# Redesigning an antibody against an aphid ZAD domain, mutant by mutant

The target is a ZAD domain-containing protein from Aphidini: MPQRVMSDDMVVPINYLDLCRICLAEDHLSDILMFGETSIQWIKDIKTYFNVQLQFNDHKSTKLCRRCINKIESWRRDMRYAVNSQIIIDFFDRRVQSEMGINVEED

The starting binder is an antibody Fv, a pair of heavy-chain and light-chain variable domains: VH: QVQLVQSGAEVKKPGASVKVSCKASGYTFTLELVSWVRQAPGQGLEWMGWIIFNFGITNYAQKLQGRVTMTTDTSTSTAYMELRSLRSDDTAVYYCARYYEEDGEPKYLWGRGTLVTVSS VL: DIQMTQSPSSVSASVGDRVTITCRASQGIYERLAWYQQKPGKAPKLLIYAADILESGVPSRFSGSGSGTDFTLTISSLQPEDFATYYCQQTWPGPKTFGGGTKVEIK

Modelled complex:
Amino acid sequence: MPQRVMSDDMVVPINYLDLCRICLAEDHLSDILMFGETSIQWIKDIKTYFNVQLQFNDHKSTKLCRRCINKIESWRRDMRYAVNSQIIIDFFDRRVQSEMGINVEED
Amino acid sequence: QVQLVQSGAEVKKPGASVKVSCKASGYTFTLELVSWVRQAPGQGLEWMGWIIFNFGITNYAQKLQGRVTMTTDTSTSTAYMELRSLRSDDTAVYYCARYYEEDGEPKYLWGRGTLVTVSS
Amino acid sequence: DIQMTQSPSSVSASVGDRVTITCRASQGIYERLAWYQQKPGKAPKLLIYAADILESGVPSRFSGSGSGTDFTLTISSLQPEDFATYYCQQTWPGPKTFGGGTKVEIK
């Protein structure tokens, strides 16, 4: 059980490659390079969501904790939901403009 | 147009080894991930493992660990799967599949399969 | 390893019927599930990825749903060309296990 995070007397793990790349957690780590296709997708997601460049030839930790993985997966679900909602909203908007006699511009 | 061309059918005796190739035809480019999947006659699909083409990072199905080796040759855009100590229940069609993304959409390009028959 | 339990193992249905195929994962896999169609003598063909996103060129009568552990492939109005075997595949952890398959036979 970790006792401290971010202090002058903090114990730094001997192998920093066993820290979550995002939040420095030490438990429940997954090597995200070992998930095949999902690894390729997660590298892009980690760059987009966390602005962290993680690579297959990385010299830093390639591990994420369960909490940080959950954040990425929840974010992906939310983005998909938002995209689908925009399709519906666009349909509503076109319907309202047509019924009000407003010409829809083509561009 | 990129296609995956697999090596021809093979007949082997128990205890032998087989090495199946999977080559991307067309202009050479980096394959990101190649997966190997086999299917015994009348059976379902069985994932064997994958290899990250440019880095040689592999992951094998547990039941095949120790008997399978996956490699790549970047100069020829070819992936290889070698299965050793063959048994009769290794008789199957062996597929390679290339994962890549095009305009943000995941794509899978499948080879036509390679029949490997293991018989006495 | 994550076990994928697919049901039913086979179904006989008439053209125009709604067909539902289910897949259960032994642990949570978020939306990391793909559906494949395979016809005799052919390589598998991806139908759906990320649980509910149709691959380009796949007819809209195919739909996927689910998250976590329970997933469904639905064919809303079965056509003669839909005679095939369908597989789910989890794409979350390193082993990319397939379900046992569902053979759809058209009466």
């Amino acid at each position: 059980m970790p006792q401290r995070v971010m202090s002058d007397d903090m114990v730094v793990p001997i192998n920093y490659l066993d820290l979550c790349r995002i939040c420095l957690a030490e438990d429940h780590l997954s090597d995200i390079l070992m998930f095949g296709e999902t690894s390729i997708q997660w590298i892009k997601d980690i760059k987009t969501y966390f602005n962290v460049q993680l690579q297959f030839n990385d010299h830093k930790s390639t591990k994420l904790c369960r909490r940080c993985i959950n954040k990425i997966e929840s974010w992906r679900r939310d983005m998909r939901y938002a995209v689908n909602s925009q399709i519906i909203i666009d349909f509503f908007d076109r319907r309202v403009q047509s019924e009000m006699g407003i010409n829809v511009e083509e561009d | 147009q990129v296609q995956l061309v697999q090596s021809g059918a093979e007949v082997k005796k128990p205890g032998a080894s087989v090495k199946v190739s999977c080559k991307a035809s067309g202009y050479t480019f980096t394959l990101e991930l190649v997966s190997w999947v086999r299917q015994a006659p009348g059976q379902g699909l069985e994932w064997m493992g994958w290899i990250i083409f440019n880095f040689g990072i592999t992951n094998y199905a547990q039941k095949l660990q120790g008997r399978v080796t996956m490699t790549t040759d970047t100069s020829t855009s070819t992936a290889y799967m070698e299965l050793r100590s063959l048994r009769s229940d290794d008789t199957a069609v062996y597929y390679c599949a290339r994962y890549y993304e095009e305009d943000g959409e995941p794509k899978y390009l499948w080879g036509r399969g390679t029949l490997v028959t293991v018989s006495s | 390893d994550i076990q994928m339990t697919q049901s039913p193992s086979s179904v006989s249905a008439s053209v125009g019927d709604r067909v539902t195929i289910t897949c259960r994962a032994s642990q949570g896999i978020y939306e990391r599930l793909a559906w494949y169609q395979q016809k005799p003598g052919k390589a598998p063909k991806l139908l759906i990825y990320a649980a509910d996103i149709l691959e380009s060129g796949v007819p809209s009568r195919f739909s996927g749903s689910g998250s976590g552990t329970d997933f469904t492939l639905t064919i809303s109005s079965l056509q003669p060309e839909d005679f095939a075997t369908y597989y789910c595949q989890q794409t979350w952890p390193g082993p990319k296990t397939f379900g046992g398959g569902t053979k759809v036979e058209i009466k």

Residues are numbered sequentially along each chain, not by an antibody scheme. Every structure and every verdict on binding here comes from computation rather than experiment.

One side of the target site is mostly hydrophobic, with a loop running from Leu33 to Gly36 and another carrying Phe56. The heavy chain's CDR-H2 faces this patch. In the middle, a target helix presents Glu37 through Lys44 to both chains. On the other side, the light chain meets a charged helical surface bearing target Glu73, Arg76, Arg77 and Arg80.

Each mutant is built on the running best, which at first is the starting design.

## 1. Heavy-chain I52F and light-chain R32H

With heavy-chain I52F and light-chain R32H, predicted affinity for the target is higher than that of the running best. In CDR-H2, Ile52 touches only target Phe56, while the larger Phe52 also reaches Gly36, Ser39 and Ile40.

In CDR-L1, Arg32 hydrogen-bonds to target Gln41 and forms a salt bridge with Glu73, but sits near the like charge of Arg76. His32 instead hydrogen-bonds to target Thr38, Glu73 and Arg76. Elsewhere, heavy-chain Tyr99 loses its hydrogen bond to target Gln41. Fuller packing, relief of repulsion or both could explain the gain, and both changes carry forward.

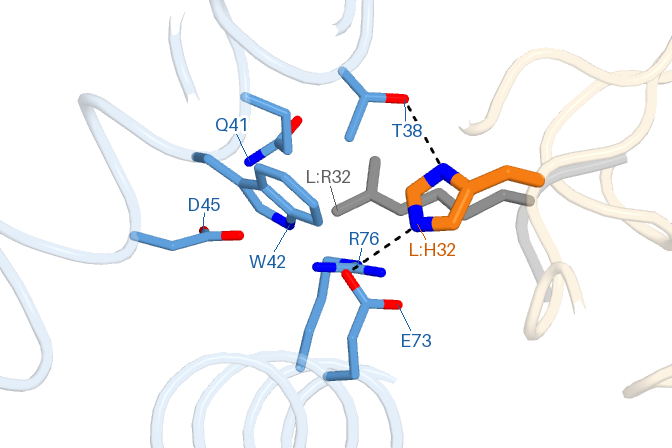
Light-chain R32H near target Thr38, Gln41, Glu73 and Arg76, with the old side chain gray, the new one orange and target residues blue. Only one of the repeated predictions is pictured each time, with dashes for its possible hydrogen bonds; the description keeps to bonds found in a majority of the models.

## 2. Heavy-chain L31I and W50Y

If we introduce heavy-chain L31I and W50Y, what we see is looser predicted binding. Leu31 in CDR-H1 rests against target Phe56, whereas Ile31 finds no lasting contact. Trp50 in CDR-H2 lies across target Met34, Phe35 and Gly36, while Tyr50 hydrogen-bonds to their backbone but stops packing against Met34. The new bonds may not repay the lost hydrophobic contact, and neither change is kept.

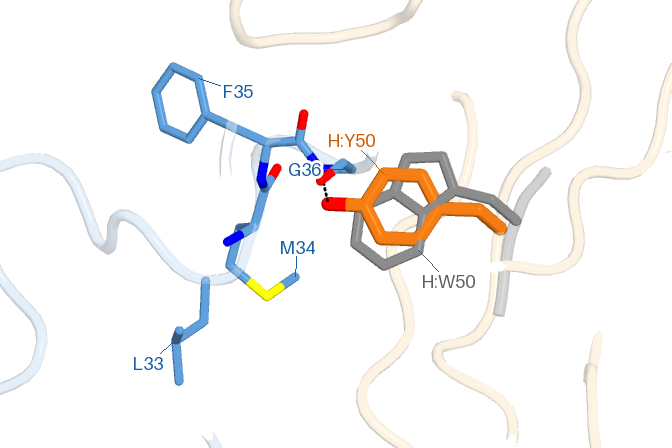
Heavy-chain W50Y beside target Met34, Phe35 and Gly36.

## 3. Heavy-chain F55Y

The predicted effect of heavy-chain F55Y on binding, judged against the running best, is roughly neutral. Either ring at this CDR-H2 position leans on target Phe56, and the added hydroxyl picks up no partner. Phe55 stays.

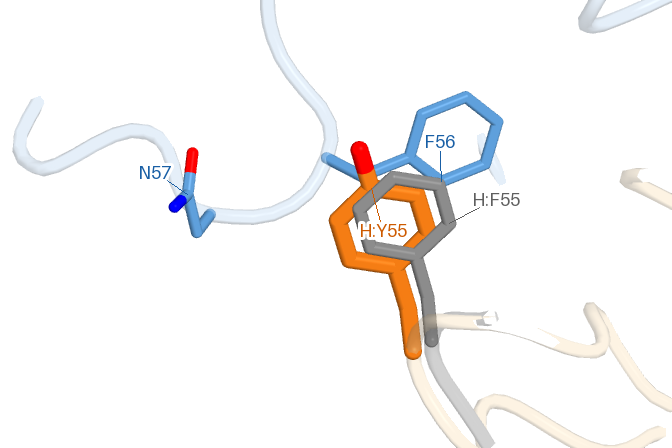
Heavy-chain F55Y beside target Phe56 and Asn57.

## 4. Heavy-chain F52D and light-chain I53L

The mutant with heavy-chain F52D and light-chain I53L has far lower predicted affinity than the running best. It cannot be placed reliably on the target, so its contacts are unknown. Phe52 covers target Gly36, Ser39, Ile40 and Phe56, a surface that probably suits a small, charged aspartate poorly. The CDR-L2 change, where Ile53 meets target Arg80, could also contribute. Both are dropped.

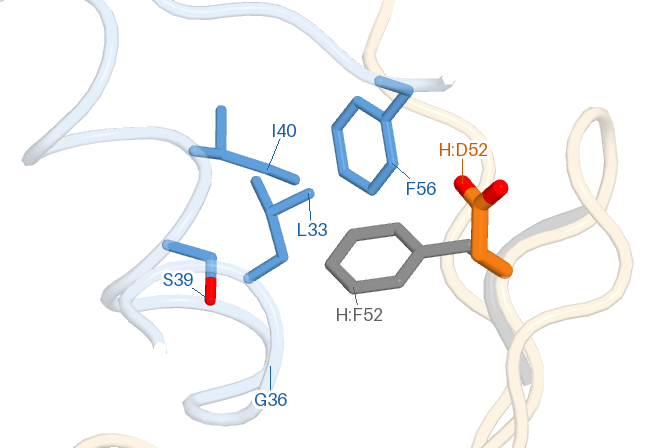
Heavy-chain F52D, laid onto the earlier design's pose, near target Gly36, Ser39, Ile40 and Phe56.

## 5. Heavy-chain W50L and light-chain I53T

Introduce heavy-chain W50L and light-chain I53T, and the modelled binding is much looser, with no dependable structure for the complex. Leucine lacks the broad ring that Trp50 spreads over the target's Met34 loop, and threonine offers target Arg80 less nonpolar surface than isoleucine does. Either loss could matter, and the running best stands.

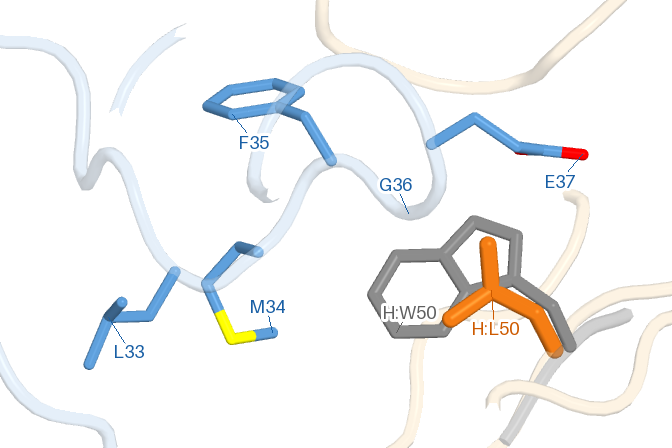
Heavy-chain W50L beside target Leu33 through Glu37.

## 6. Heavy-chain Y99R

The effect of heavy-chain Y99R on predicted binding is a large reduction. Tyr99 in CDR-H3 sits against target Glu37 and Ile40, at the center of the site. Arginine might look like a natural partner for that glutamate, yet no trustworthy binding arrangement emerges. The fit of the ring seems to matter more than an opposite charge, so Tyr99 remains.

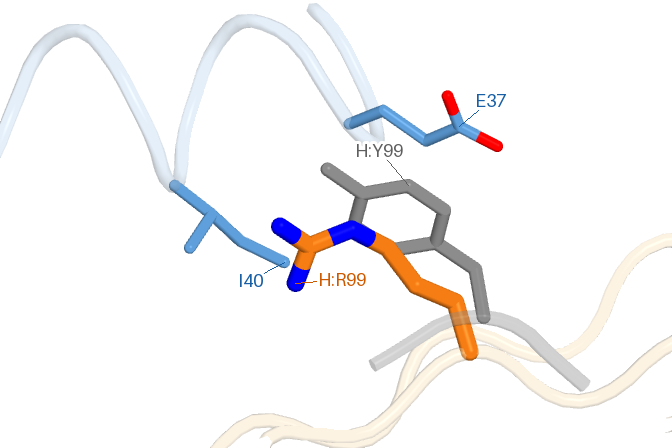
Heavy-chain Y99R with target Glu37 and Ile40.

## 7. Light-chain Y30L

The light-chain Y30L mutant's computed affinity, compared with that of the running best, is far lower. Tyr30 in CDR-L1 hydrogen-bonds to target Asn70 and lies against Glu73. The mutant's position on the target is uncertain, but leucine has neither the hydroxyl nor the flat ring, which plausibly explains the drop. Tyr30 is retained.

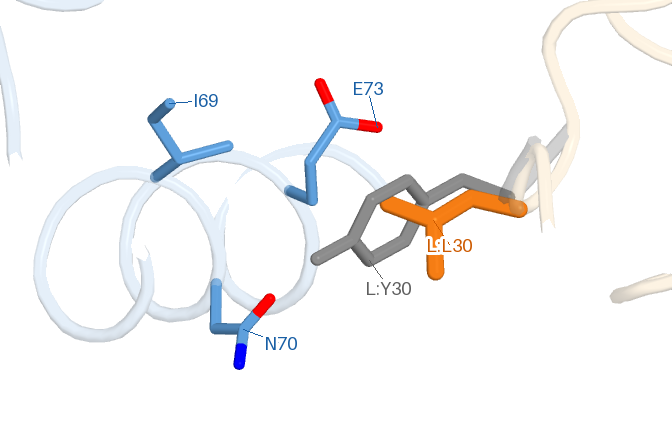
Light-chain Y30L, laid onto the earlier design's pose, near target Ile69, Asn70 and Glu73.

## 8. Heavy-chain Y99D

If we make heavy-chain Y99D, we can expect much looser binding. There is no reliable complex to inspect. Aspartate removes the ring that meets target Ile40 and would put a negative charge near Glu37. Since arginine also fares badly here, losing the tyrosine is the simplest shared explanation. The change is discarded.

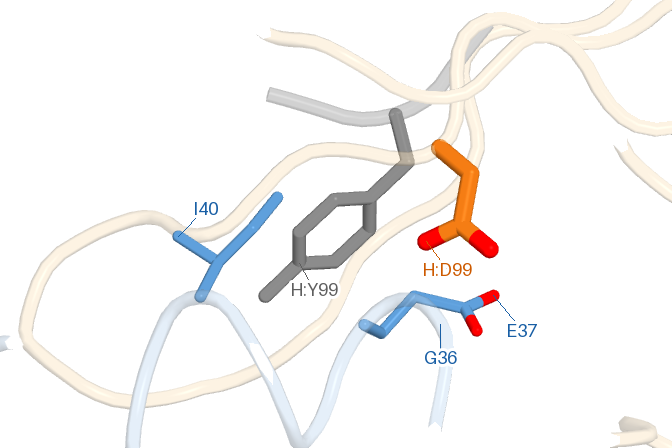
Heavy-chain Y99D, laid onto the earlier design's pose, near target Gly36, Glu37 and Ile40.

## 9. Heavy-chain E101F

Judged against the running best, heavy-chain E101F brings a large reduction in predicted binding. Glu101 in CDR-H3 forms a salt bridge with target Lys44. The mutant yields no clear binding geometry, but a bulky, uncharged ring cannot replace that bridge, which is a likely cause. Glu101 stays.

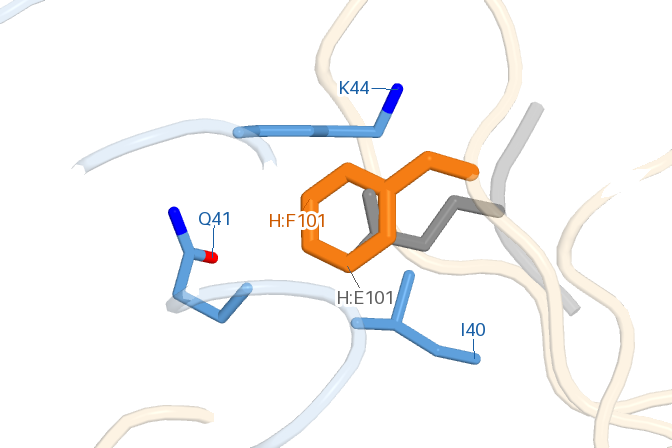
Heavy-chain E101F with target Ile40, Gln41 and Lys44.

## 10. Heavy-chain F55L and light-chain K96V

With heavy-chain F55L and light-chain K96V, modelled affinity is lower than that of the running best. Leu55 still touches target Phe56. In CDR-L3, however, Lys96 pairs with target Glu37 and hydrogen-bonds to the Phe35 backbone, while Val96 makes no consistent contact. The lost lysine is the likelier cause, though it is not tested alone. Neither change carries forward.

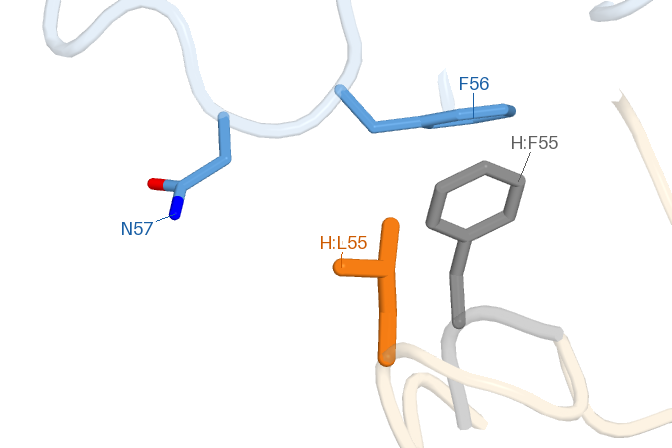
Heavy-chain F55L beside target Phe56 and Asn57.

## 11. Heavy-chain I57E

If we introduce heavy-chain I57E, the prediction is looser binding. Both side chains at this CDR-H2 position touch target Phe56, and elsewhere heavy-chain Leu31 and Glu101 even gain contact with target Ile43 and Ile40, respectively. The cost may come from holding a charge against a hydrophobic patch, where it is less well hydrated. Ile57 remains.

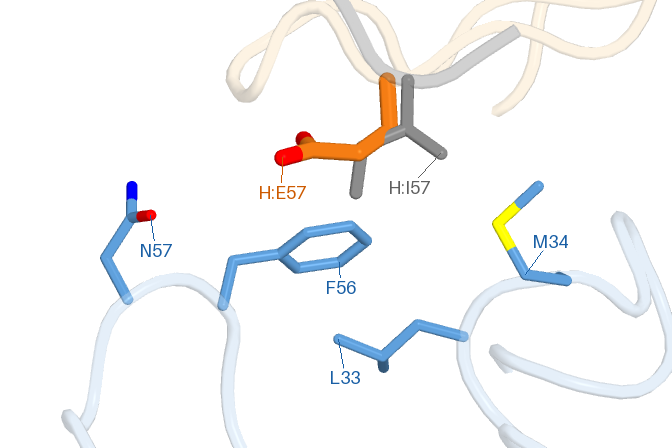
Heavy-chain I57E among target Leu33, Met34, Phe56 and Asn57.

## 12. Light-chain P93E

The effect of light-chain P93E on predicted binding is an improvement. Proline and glutamate at this CDR-L3 position both touch target Phe35, so the local contacts do not explain it. The differences appear in the heavy chain, where Tyr99 regains its hydrogen bond to target Gln41 and Glu101 now meets Ile40. Removing a rigid proline may let the interface settle differently. Glu93 joins the running best.

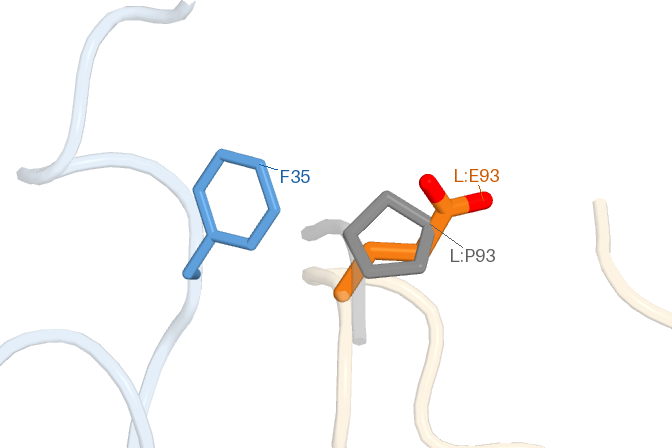
Light-chain P93E beside target Phe35.

## 13. Heavy-chain I57Y

Seemingly, the heavy-chain I57Y mutant's predicted affinity is about the same as that of the running best. Tyrosine keeps isoleucine's contact with target Phe56 and extends to target Leu33 and Met34. Touching more of the target brings no clear benefit here, and Ile57 is kept.

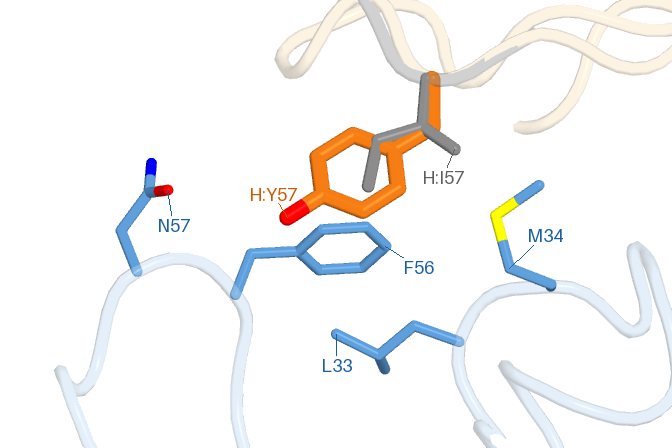
Heavy-chain I57Y among target Leu33, Met34, Phe56 and Asn57.

## 14. Heavy-chain L33F and E101P

Introduce heavy-chain L33F and E101P, and computed binding becomes far looser, with no convincing placement on the target. The binder's Leu33, in CDR-H1, fits against target Gly36 and Glu37, where a larger ring may be crowded. Proline removes Glu101's salt bridge with target Lys44 and could distort CDR-H3. The effects cannot be separated, and both changes are dropped.

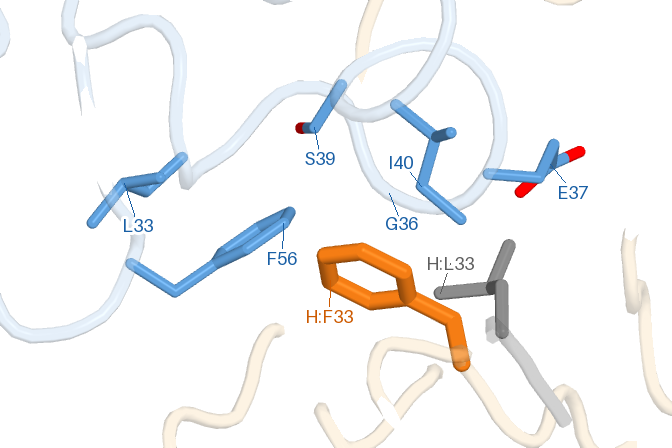
Heavy-chain L33F near target Gly36, Glu37, Ile40 and Phe56.

## 15. Heavy-chain F55V and Y99H

The combined effect of heavy-chain F55V and Y99H is a large reduction in predicted binding. Val55 still reaches target Phe56. His99 holds on to target Glu37 but gives up Tyr99's contact with Ile40 and hydrogen bond to Gln41, while heavy-chain Phe52 loses target Gly36 and Ile40. Given the earlier Tyr99 mutants, Y99H is the main suspect, though F55V may add to the loss. Neither is kept.

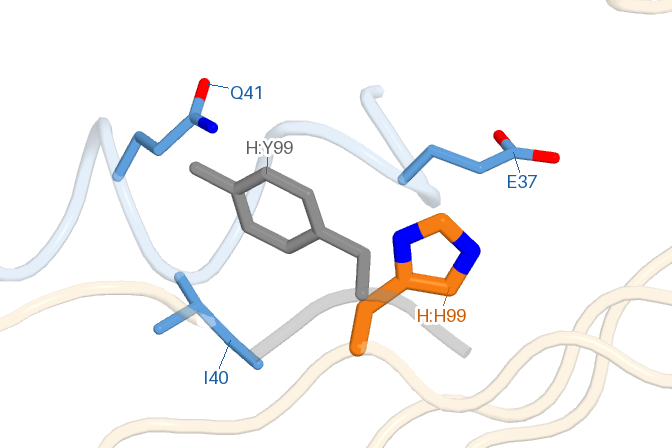
Heavy-chain Y99H with target Glu37, Ile40 and Gln41.

## 16. Heavy-chain W50F and light-chain I53R

With heavy-chain W50F and light-chain I53R, expected affinity is far below that of the running best, and the complex is too uncertain to read contacts from. Phenylalanine offers less surface than Trp50 lays on target Met34 and Gly36. Arginine would put a positive charge where Ile53 touches target Arg80. Either could be responsible, and both are set aside.

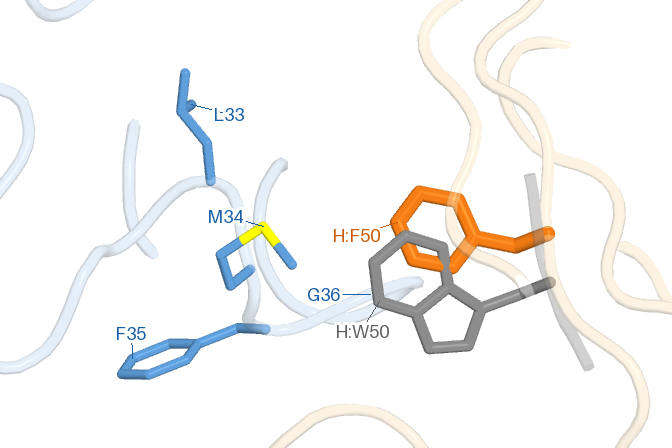
Heavy-chain W50F beside target Leu33 through Gly36.

## 17. Heavy-chain S35D and light-chain W92Y

If we introduce heavy-chain S35D and light-chain W92Y, what we see is tighter predicted binding. In CDR-L3, Tyr92 keeps tryptophan's contacts with target Phe35, Thr38 and Trp42, lets go of Ile69 and Glu73, and adds a backbone hydrogen bond to Thr38. Light-chain His32 gains a hydrogen bond to target Gln41, while light-chain Lys96 loses its bond to the target's Phe35 backbone.

In CDR-H1, Ser35 only grazes target Glu37, and Asp35 brings a like charge close to it, which looks unfavorable. The light-chain rearrangement may outweigh that, but neither change is tested alone. Both carry forward.

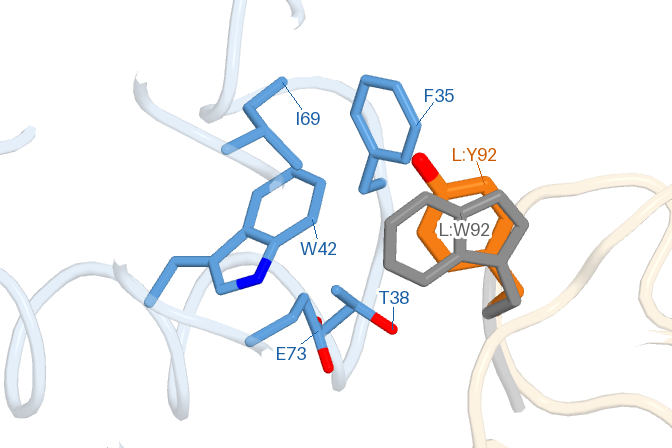
Light-chain W92Y among target Phe35, Thr38, Trp42, Ile69 and Glu73.

## 18. Heavy-chain F55Y and I57T

The modelled effect of heavy-chain F55Y and I57T on binding is about neutral. Tyr55 rests on target Phe56 as phenylalanine does. Thr57 loses isoleucine's contact with target Met34 and only brushes Phe56, and heavy-chain Tyr108 stops packing against target Glu37. These losses appear tolerable, but the running best is unchanged.

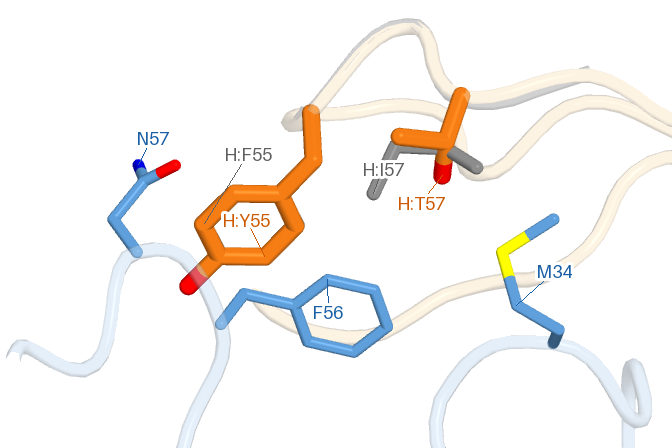
Heavy-chain F55Y and I57T near target Met34, Phe56 and Asn57.

## The final design

The best design overall is mutant 17, which carries heavy-chain S35D and I52F with light-chain R32H, W92Y and P93E. It is predicted to bind far better than the starting design, and its interface is modelled with confidence.

Its sequence is: VH: QVQLVQSGAEVKKPGASVKVSCKASGYTFTLELVDWVRQAPGQGLEWMGWIFFNFGITNYAQKLQGRVTMTTDTSTSTAYMELRSLRSDDTAVYYCARYYEEDGEPKYLWGRGTLVTVSS VL: DIQMTQSPSSVSASVGDRVTITCRASQGIYEHLAWYQQKPGKAPKLLIYAADILESGVPSRFSGSGSGTDFTLTISSLQPEDFATYYCQQTYEGPKTFGGGTKVEIK

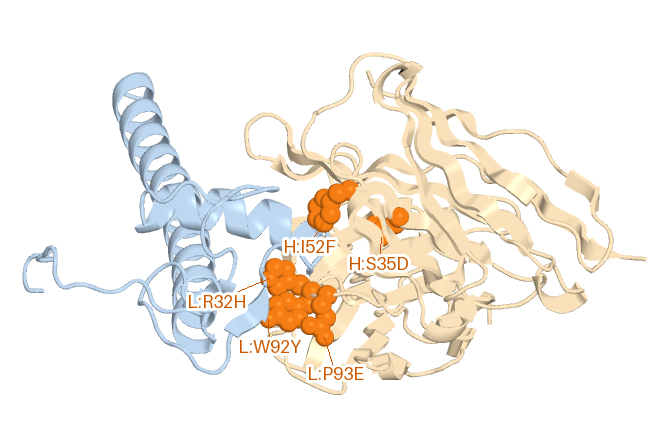
The whole final complex, with the target pale blue, the binder pale orange and side chains that differ from the start shown as orange spheres.

## What this target wants

At the center of the site, the predictions favor heavy-chain Tyr99 against target Glu37, Ile40 and Gln41, and an acidic heavy-chain Glu101 opposite target Lys44. These, along with light-chain Tyr30 at target Asn70, have the firmest support, since single changes at each sharply reduce predicted binding.

On the hydrophobic side, the predictions favor large aromatics at heavy-chain Trp50 and Phe52, with leucines at heavy-chain 31 and 33, though this evidence comes from paired changes. Heavy-chain 55 and 57 are more forgiving, and both accept tyrosine.

In the light chain, the favored designs have a hydrogen-bonding His32 near target Glu73, a nonpolar Ile53 against target Arg80, Tyr92 beside target Trp42 and a positive Lys96 at target Glu37, again judged from paired changes. Glutamate is preferred to proline at light-chain 93 on its own evidence.

The predictions argue against shrinking heavy-chain Trp50, replacing heavy-chain Tyr99 or light-chain Tyr30, placing acidic side chains against target Phe56, and giving up the salt bridges to target Lys44 and Glu37.